Mutating a nanobody against a putative addiction module antidote protein

The target is a putative addiction module antidote protein from Chlamydiota, or possibly one domain of it: MTKKHRKFTQLLDEYLKDEQFAADFLSQALEEEDFSTFLLSLKDIIRVHGSVKSVAEKAHISRSTIYNLFSENSNPELKTILTLLHAIGYELRVTKKTEAAA

The starting nanobody, numbered sequentially along its chain, was: QVQLVESGGGLVQAGGSLRLSCAVSGRISSAYAPGWFRQAPGKEREFVATISRRLGLELYADSVKGRFTISRDTAKNMVFLQMNSLKIEDTALYYCAVNGGGGGFEAILRGTKLYWGQGTQVTVSS

Here is the predicted structure of the unmutated complex.
Amino acid sequence: MTKKHRKFTQLLDEYLKDEQFAADFLSQALEEEDFSTFLLSLKDIIRVHGSVKSVAEKAHISRSTIYNLFSENSNPELKTILTLLHAIGYELRVTKKTEAAA
Amino acid sequence: QVQLVESGGGLVQAGGSLRLSCAVSGRISSAYAPGWFRQAPGKEREFVATISRRLGLELYADSVKGRFTISRDTAKNMVFLQMNSLKIEDTALYYCAVNGGGGGFEAILRGTKLYWGQGTQVTVSS
């Protein structure tokens, strides 16, 4: 990772300290059809809201399970995702999709 | 397939303002996320601003925060960058970019798999 890429990550992390921004960021990522982007967003949220250690303890799963979520070929179960979200204080809501905005 | 055309660049005195426009066309998902980047001579292309499609989350590089505003007109597939209080350091070729594959907002920040325009030159003089 170049110094420029590390600066972009630091910028994002500063924005993610705002709880409303973080929630909206994750919600926006979930609306994207690229699941790998959602997993990267979840990684960012876990990093900002705590440590992998603390999240693993709250979720009652291994640290290796959390690290494996961020591997290139990860396909985590929905239950695992929900458990992680709840551990960091987030929840999912299902709403009926409205007509696509132009 | 995806076409981006920037306009609105030019020569302006320090302290002045410019408004850049980017027309987006072609085969692109309505969920695309746009961004602005810039490249000064001899330097790497750097991120300037992005806006999320639905929620309107705005994110700016520190060097432009408070001076630049990104916006979009989804009905016309237009993206804008309002640049105020311009500094000599803002001189660069400004690029519009989009991620058309749904990677969106984060793909802009990470600079991966983007479609790029040709750029529009902004020159700020003293």

All structures and binding changes described here are a computational model's predictions, not experimental observations.

The first variant combined Ser52→Tyr and Leu59→Phe in CDR2, and it ranked far lower than the starting nanobody. Ser52 had rested against target Gln28, and Leu59 against target Leu11 and Tyr15. The model could not place the variant reliably. The larger rings may have crowded the interface, though neither could be blamed separately. The starting sequence remained the working design, the one on which each variant was built and against which it was compared.

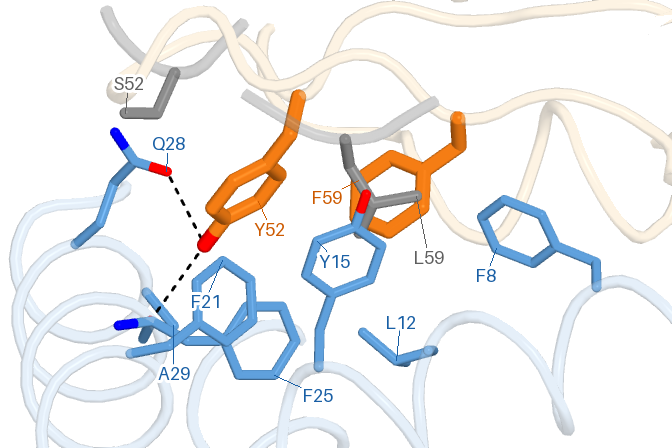
Ser52→Tyr and Leu59→Phe with target Phe8, Tyr15, Phe21 and Gln28, showing old side chains in gray, new ones in orange and target residues in blue. Here and below, any dashes link polar atoms that lie close in one sampled model; some don't hold up in repeat predictions, and the text doesn't count them.

With Leu55→Ser, also in CDR2, the modelled interface deteriorated. Leucine had lain against Asp24 and Gln28 on a target helix, and the serine variant had no dependable docking position. Serine was perhaps too short to cover that surface. Leu55 stayed.

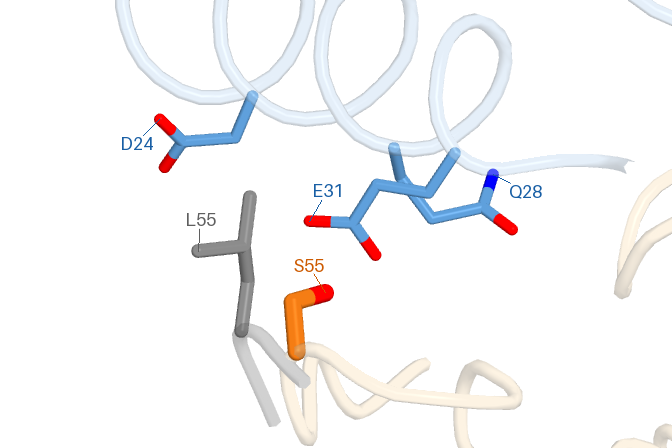
Leu55→Ser with target Asp24, Gln28 and Glu31.

Pairing Leu55→Arg with Gly102→Pro in CDR3 made the nanobody more likely to bind, by the model. Arginine preserved leucine's packing, extended it to target Ser27 and formed salt bridges with target Asp24 and Glu31, while binder Arg54 lost its own bridge to Glu31. A long, positive side chain is a natural match for such an acidic helix face. Pro102 settled against target Asp34, which glycine had only grazed, and the backbone of binder Gly103 gained a hydrogen bond to that aspartate. Either mutation could have driven the gain, and both entered the working design.

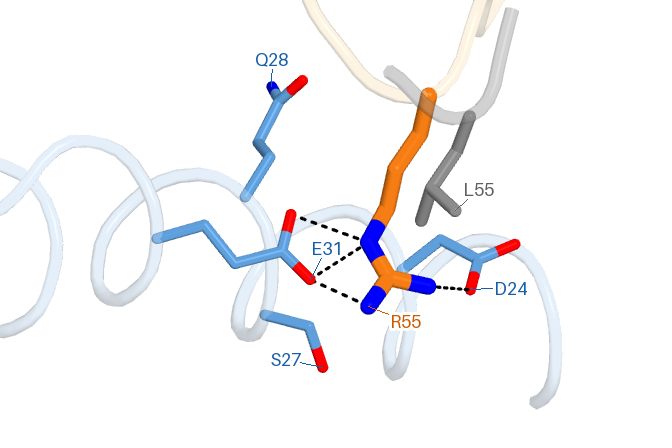
Leu55→Arg with target Asp24, Ser27, Gln28 and Glu31.

Glu106→Tyr in CDR3 was favored by the calculation. The glutamate had touched target Phe25 and hydrogen-bonded to target Ser41, but in the starting model its negative charge lay near target Asp44. Tyrosine packed among target Phe8, Phe25, Thr37 and Leu40 and hydrogen-bonded to Asp44. A neutral ring with a polar tip probably suited this greasy patch with an acidic edge. A salt bridge also appeared between binder Glu46 and target Lys7. Tyr106 was carried forward.

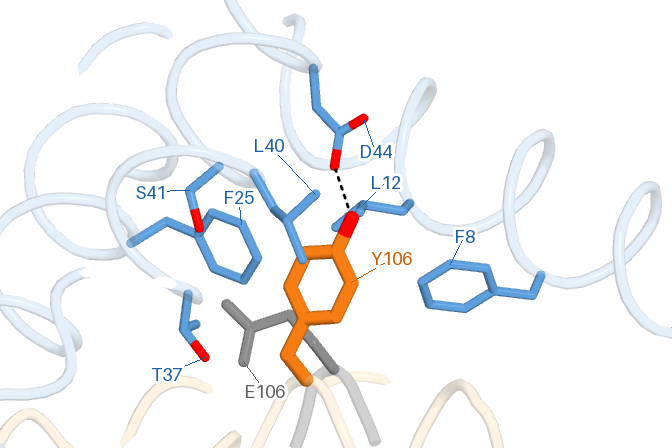
Glu106→Tyr with target Phe8, Phe25, Thr37, Leu40, Ser41 and Asp44.

The next variant, Gly103→Ser in CDR3, ranked lower. Serine retained the backbone hydrogen bond to target Asp34 and added hydrogen bonds to Asp34 and target Thr37. Elsewhere, binder Glu46 parted from target Lys7, and binder Lys65 from target Tyr15. The extra bonds evidently did not pay for the change, possibly because the loop needed a backbone shape that glycine adopts most easily. Gly103 was retained.

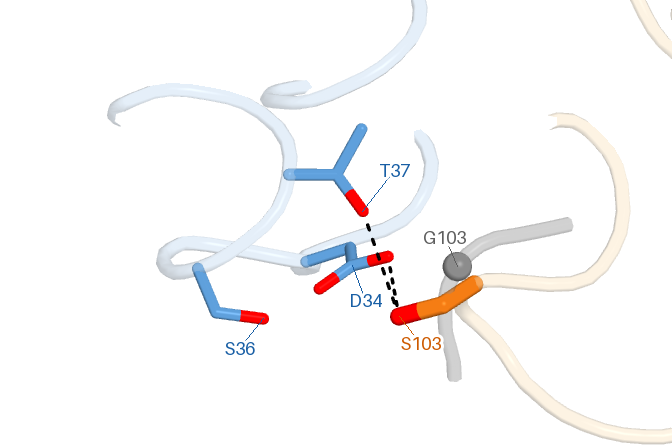
Gly103→Ser with target Asp34, Ser36 and Thr37.

Leu59→Val left the ranking essentially unchanged. Like leucine, valine packed against target Tyr15 and Phe21, and it also touched target Leu11. Nearby contacts were traded, with binder Phe47 meeting target Phe8 as binder Arg110 left it. This hydrophobic site seemed to tolerate a smaller aliphatic side chain, but with no gain the working design kept leucine.

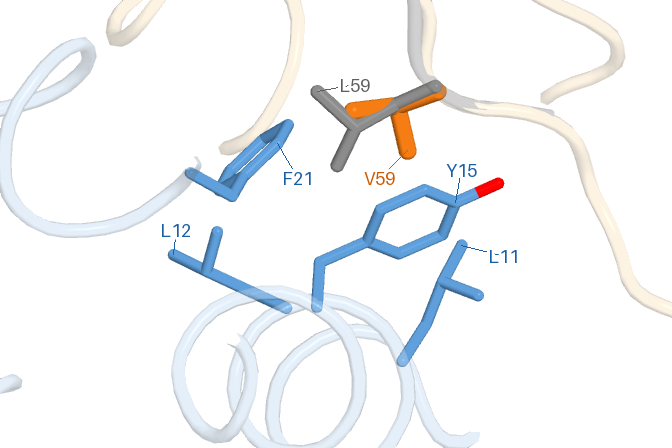
Leu59→Val with target Leu11, Leu12, Tyr15 and Phe21.

A variant carrying Arg55→His, Leu57→Tyr and Arg110→Ile was strongly disfavored by the calculation. Before the change, Arg55 had bridged target Asp24 and Glu31, its CDR2 neighbor Leu57 had leaned on target Phe21 and Asp24, and Arg110 in CDR3 had touched target Phe8. Afterwards, no trustworthy complex emerged. The shorter, mostly neutral histidine would be a poor stand-in for arginine, but the other mutations may have mattered as much. None was kept.

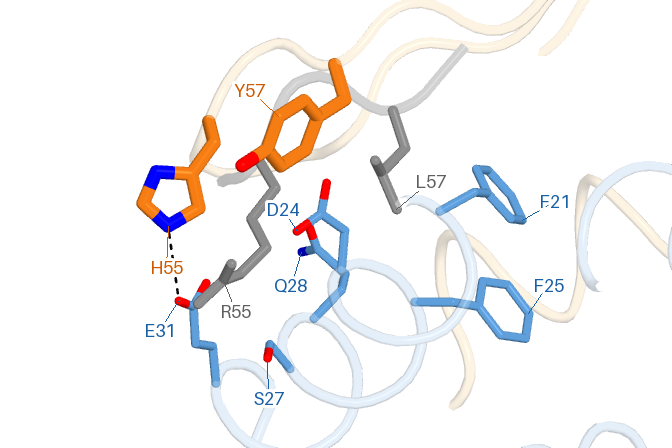
Arg55→His and Leu57→Tyr with target Phe21, Asp24, Phe25, Gln28 and Glu31.

When Tyr106→Met and Leu109→Trp were made together in CDR3, the modelled interface deteriorated. Methionine still touched target Phe25 and Thr37, but gave up tyrosine's packing on target Phe8 and Leu40 and its hydrogen bond to target Asp44. Tryptophan held leucine's contact with Phe8 and added target Leu12. The losses at position 106 offered a plausible cause, although the pairing left that open. Both mutations were dropped.

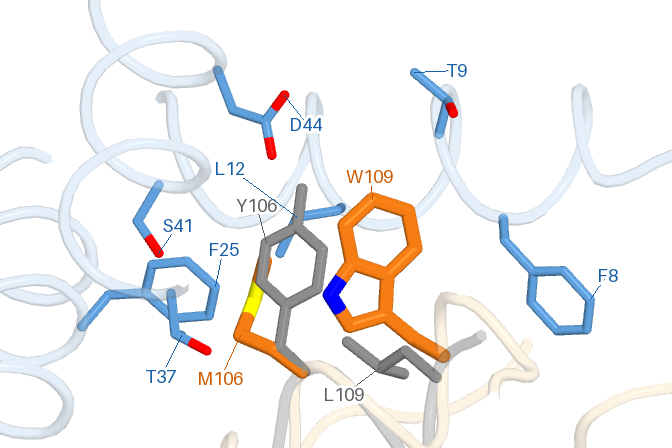
Tyr106→Met and Leu109→Trp with target Phe8, Leu12, Phe25, Thr37 and Asp44.

Phe105→Leu, in the same loop, ranked higher. Both side chains packed against target Phe25, so an aromatic ring did not appear essential there. Binder Arg54 gained contact with target Glu32, while the salt bridge from binder Glu46 to target Lys7 disappeared. These shifts did not clearly explain the improvement. Leu105 joined the working design.

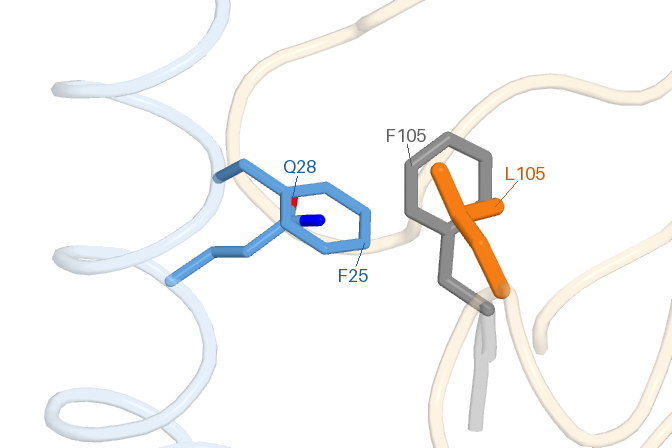
Phe105→Leu with target Phe25 and Gln28.

The calculation had no clear preference when Glu58→Thr in CDR2 was combined with Leu109→Gly. Position 58 only brushed target Tyr15 and Phe21 with either side chain. Glycine gave up leucine's packing on target Phe8, but binder Phe47 and Leu59 now met that ring, and Leu59 also reached target Leu12. Neighbors may thus have compensated for the missing side chain. The working design stayed as it was.

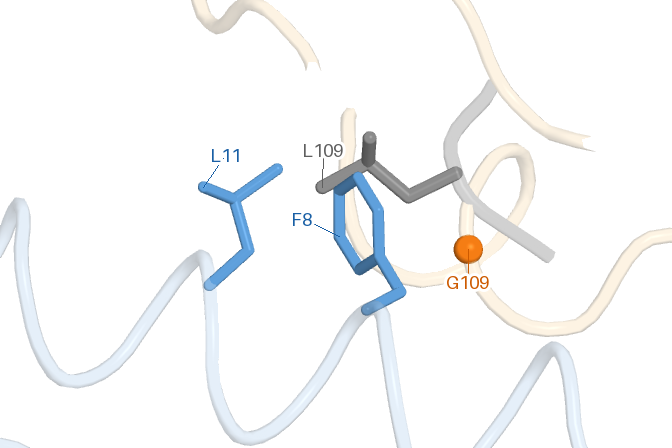
Leu109→Gly with target Phe8 and Leu11.

Leu59→Glu made the nanobody much less likely to bind, by the model. Glutamate still lay against target Tyr15 and Phe21, but the nanobody shifted, and binder Arg55 and Leu109 lost their packing on target Asp24 and Phe8, respectively. Since valine had been tolerated here, the likely problem was the cost of stripping water from a charged group in hydrophobic surroundings. The mutation was discarded.

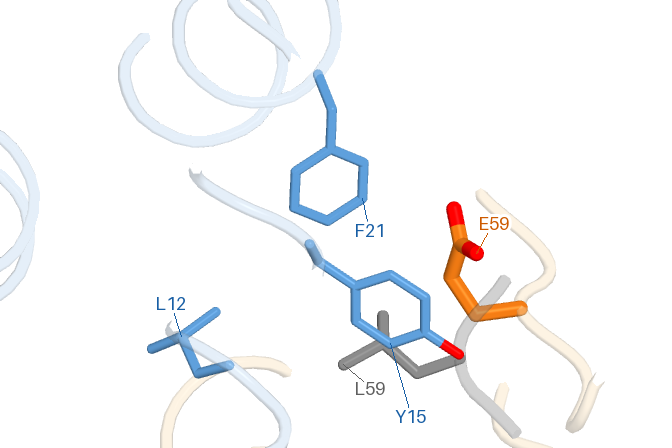
Leu59→Glu with target Leu12, Tyr15 and Phe21.

The CDR3 combination of Pro102→Asp, Gly103→Ser and Leu109→Val ranked far lower. Asp102, like the proline in this model, only skimmed target Asp34, though it brought a like charge close to it. Ser103 packed on target Thr37 without glycine's backbone hydrogen bond to Asp34, and Val109 maintained leucine's contact with target Phe8. Serine had already been unfavorable alone, and charge repulsion may have added to the cost. The working design took none of them.

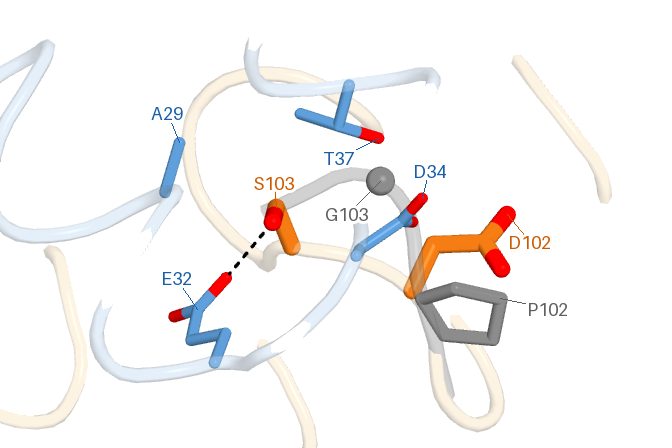
Pro102→Asp and Gly103→Ser with target Glu32, Asp34 and Thr37.

With Leu57→Met, the modelled interface deteriorated sharply. Leucine had packed against target Phe21, Asp24 and Phe25, whereas methionine missed Phe25. The nanobody moved, loosening the packing of binder Arg55 on Asp24 and bringing binder Arg54 near the similarly charged target Lys97. Both side chains are hydrophobic, so leucine's branched shape was probably what mattered. Leu57 remained.

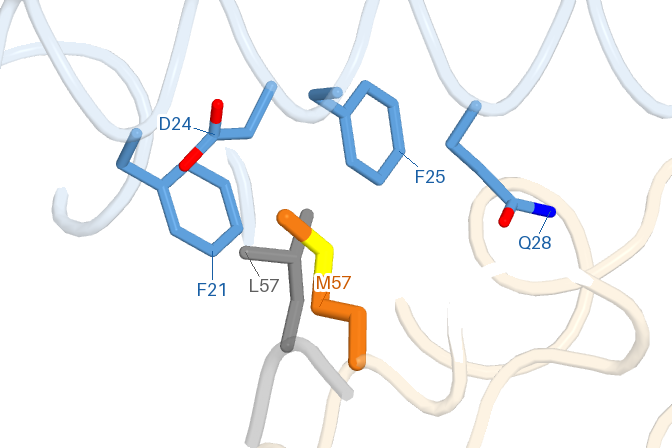
Leu57→Met with target Phe21, Asp24, Phe25 and Gln28.

Ser52→Tyr, Arg55→Lys and Leu57→Asn together were heavily disfavored. Tyr52 exchanged serine's hydrogen bond to target Gln28 for packing against Gln28 and target Phe21. Lys55 made no lasting contact, forfeiting the salt bridges to target Asp24 and Glu31, and the polar Asn57 lost target Phe21 and Phe25. The nanobody docked differently, with CDR2 stripped of much of its hold. No single mutation could be held responsible, and all were set aside.

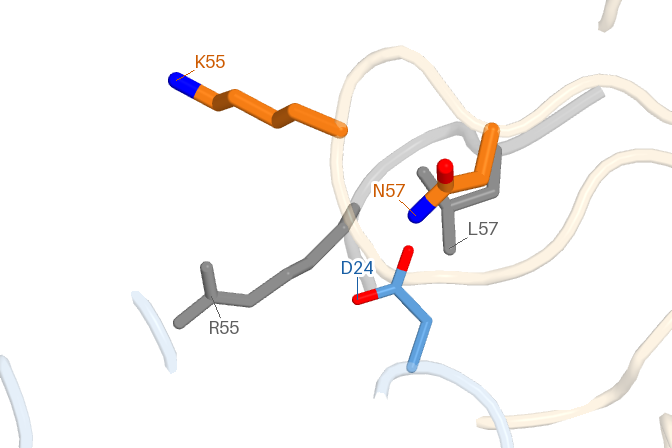
Arg55→Lys and Leu57→Asn with target Asp24, the old binder laid onto the new pose.

Tyr106→Phe ranked far lower. Tyrosine had packed against target Phe8, Leu12, Phe25, Thr37 and Leu40 while hydrogen-bonding to target Asp44. Phenylalanine, which lacks only the hydroxyl, lost that bond and kept just Leu12 and Leu40. The hydroxyl therefore seemed to anchor the ring in its well-packed position, consistent with the earlier methionine variant. The working design held on to tyrosine.

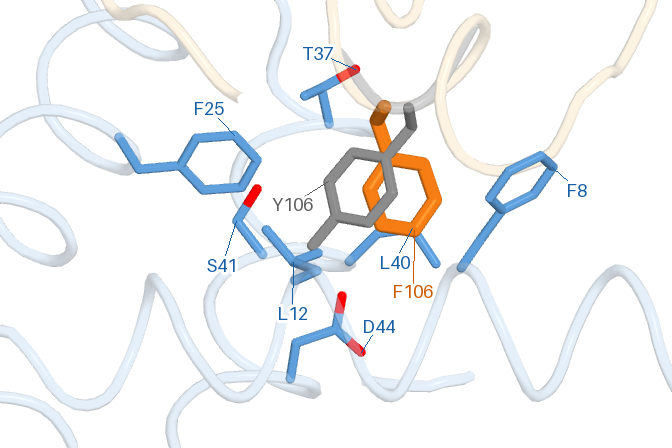
Tyr106→Phe with target Phe8, Leu12, Phe25, Thr37, Leu40 and Asp44.

Asn99→Pro, Leu105→Phe and Leu109→Gly were then combined in CDR3, and the modelled interface improved. Position 99 had no stable target contact before or after, so proline could only have acted indirectly, perhaps by stiffening the loop. The restored Phe105 added target Phe8 to leucine's contact with target Phe25. Gly109 largely vacated Phe8, and binder Phe47 and Leu59 again closed on it, with Leu59 also gaining target Leu11 but losing target Phe21. Earlier, leucine had outranked phenylalanine at 105 and Gly109 had featured in a neutral variant, so the benefit may have come from the proline or from the combination. All were adopted.

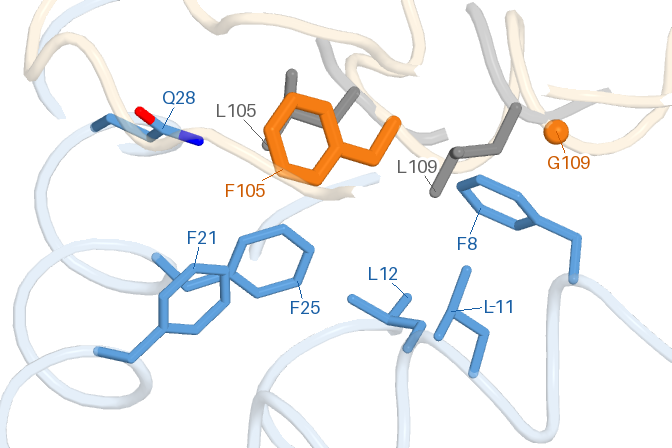
Leu105→Phe and Leu109→Gly with target Phe8, Leu11, Leu12 and Phe25.

Introducing Arg55→Lys with Gly109→His left the nanobody less likely to bind, by the model. Lysine hardly reached target Asp24 and lost the salt bridges to it and to target Glu31, while histidine packed on target Phe8 where glycine had made little contact. Positive charge alone appeared unable to replace arginine's longer reach and broad, hydrogen-bonding tip, although histidine may have shared in the decline. Neither mutation was taken up.

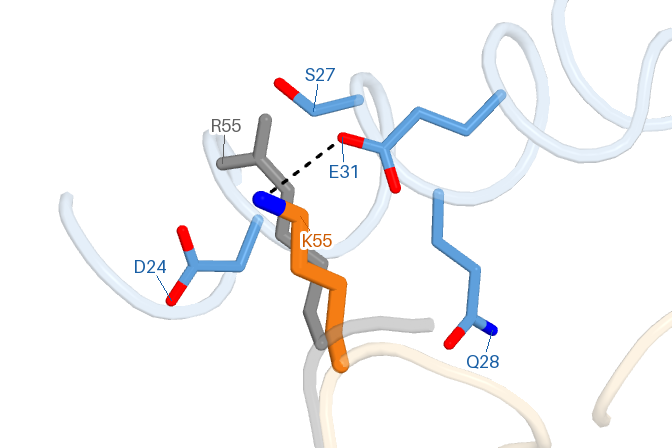
Arg55→Lys with target Asp24, Ser27, Gln28 and Glu31.

The calculation strongly disfavored Leu59→Arg. Leucine had been nestled among target Phe8, Leu11, Leu12 and Tyr15, and with arginine the model found no convincing placement for the nanobody. Taken with the glutamate variant, this suggested that the patch resisted charge of either sign. Leu59 was left in place.

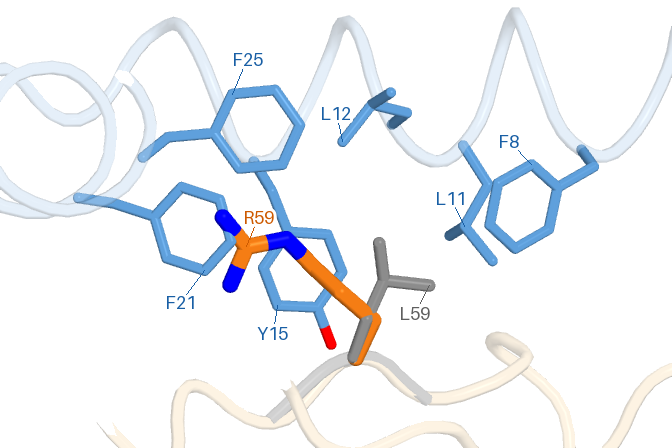
Leu59→Arg with target Phe8, Leu11, Leu12 and Tyr15, the variant laid onto the earlier design's pose.

Gly103→Ile ranked lower. The backbone hydrogen bond to target Asp34 vanished, and isoleucine made only glancing contact with Asp34 and target Thr37. Because both a small polar and a bulky hydrophobic replacement had fared worse, glycine's backbone freedom was the likeliest requirement. Gly103 stayed.

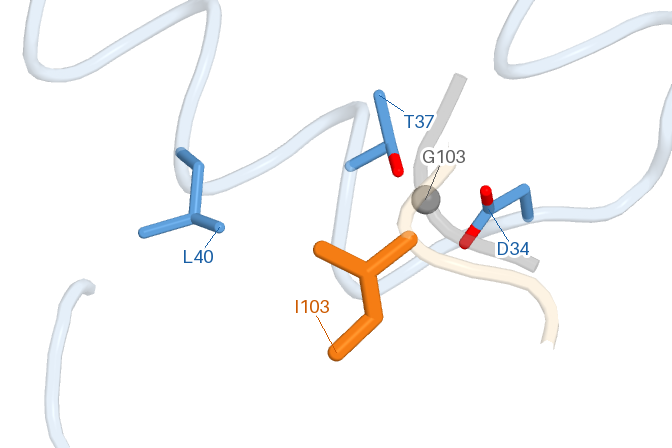
Gly103→Ile with target Asp34, Thr37 and Leu40.

The best design overall carried Leu55→Arg, Asn99→Pro, Gly102→Pro, Glu106→Tyr and Leu109→Gly. It ranked far higher than the starting nanobody, and its interface was predicted with confidence. Its sequence was: QVQLVESGGGLVQAGGSLRLSCAVSGRISSAYAPGWFRQAPGKEREFVATISRRRGLELYADSVKGRFTISRDTAKNMVFLQMNSLKIEDTALYYCAVPGGPGGFYAIGRGTKLYWGQGTQVTVSS

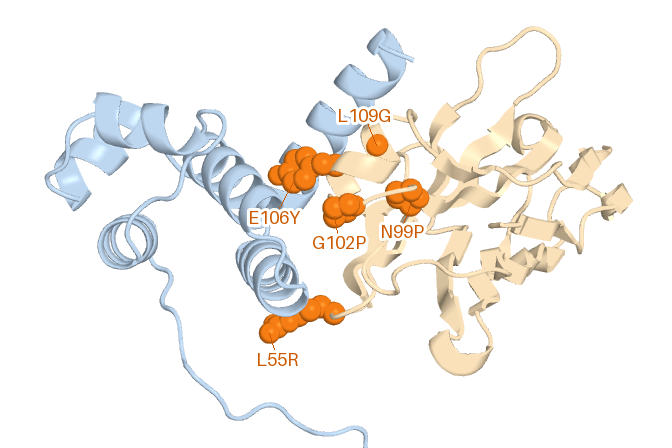
The whole final complex, with the target in pale blue, the binder in pale orange and the side chains that differ from the start as orange spheres.

Overall, the predictions favored covering the target's hydrophobic helical surface, formed by Phe8, Leu11, Leu12, Tyr15, Phe21, Phe25 and Leu40, with well-fitting nonpolar side chains. On the binder, that meant leucine at 57, leucine or valine at 59 and phenylalanine or leucine at 105, depending on its neighbors. Framework Phe47 added packing, and binder Tyr60 and Lys65 engaged target Tyr15. At the acidic margins, the model preferred tyrosine at 106 to hydrogen-bond with target Asp44, arginine at 55 to bridge target Asp24 and Glu31, and glycine at 103 with its backbone bonded to target Asp34. Position 109 needed no side chain, and the prolines at 99 and 102 were never tested alone.

The predictions argued against charge at binder position 59, losing the hydroxyl at 106, adding a side chain at 103, and substituting methionine at 57 or serine at 55. Variants with lysine or histidine at 55, or with tyrosine in place of the Ser52 that hydrogen-bonded to target Gln28, were also disfavored, though always in company with other mutations.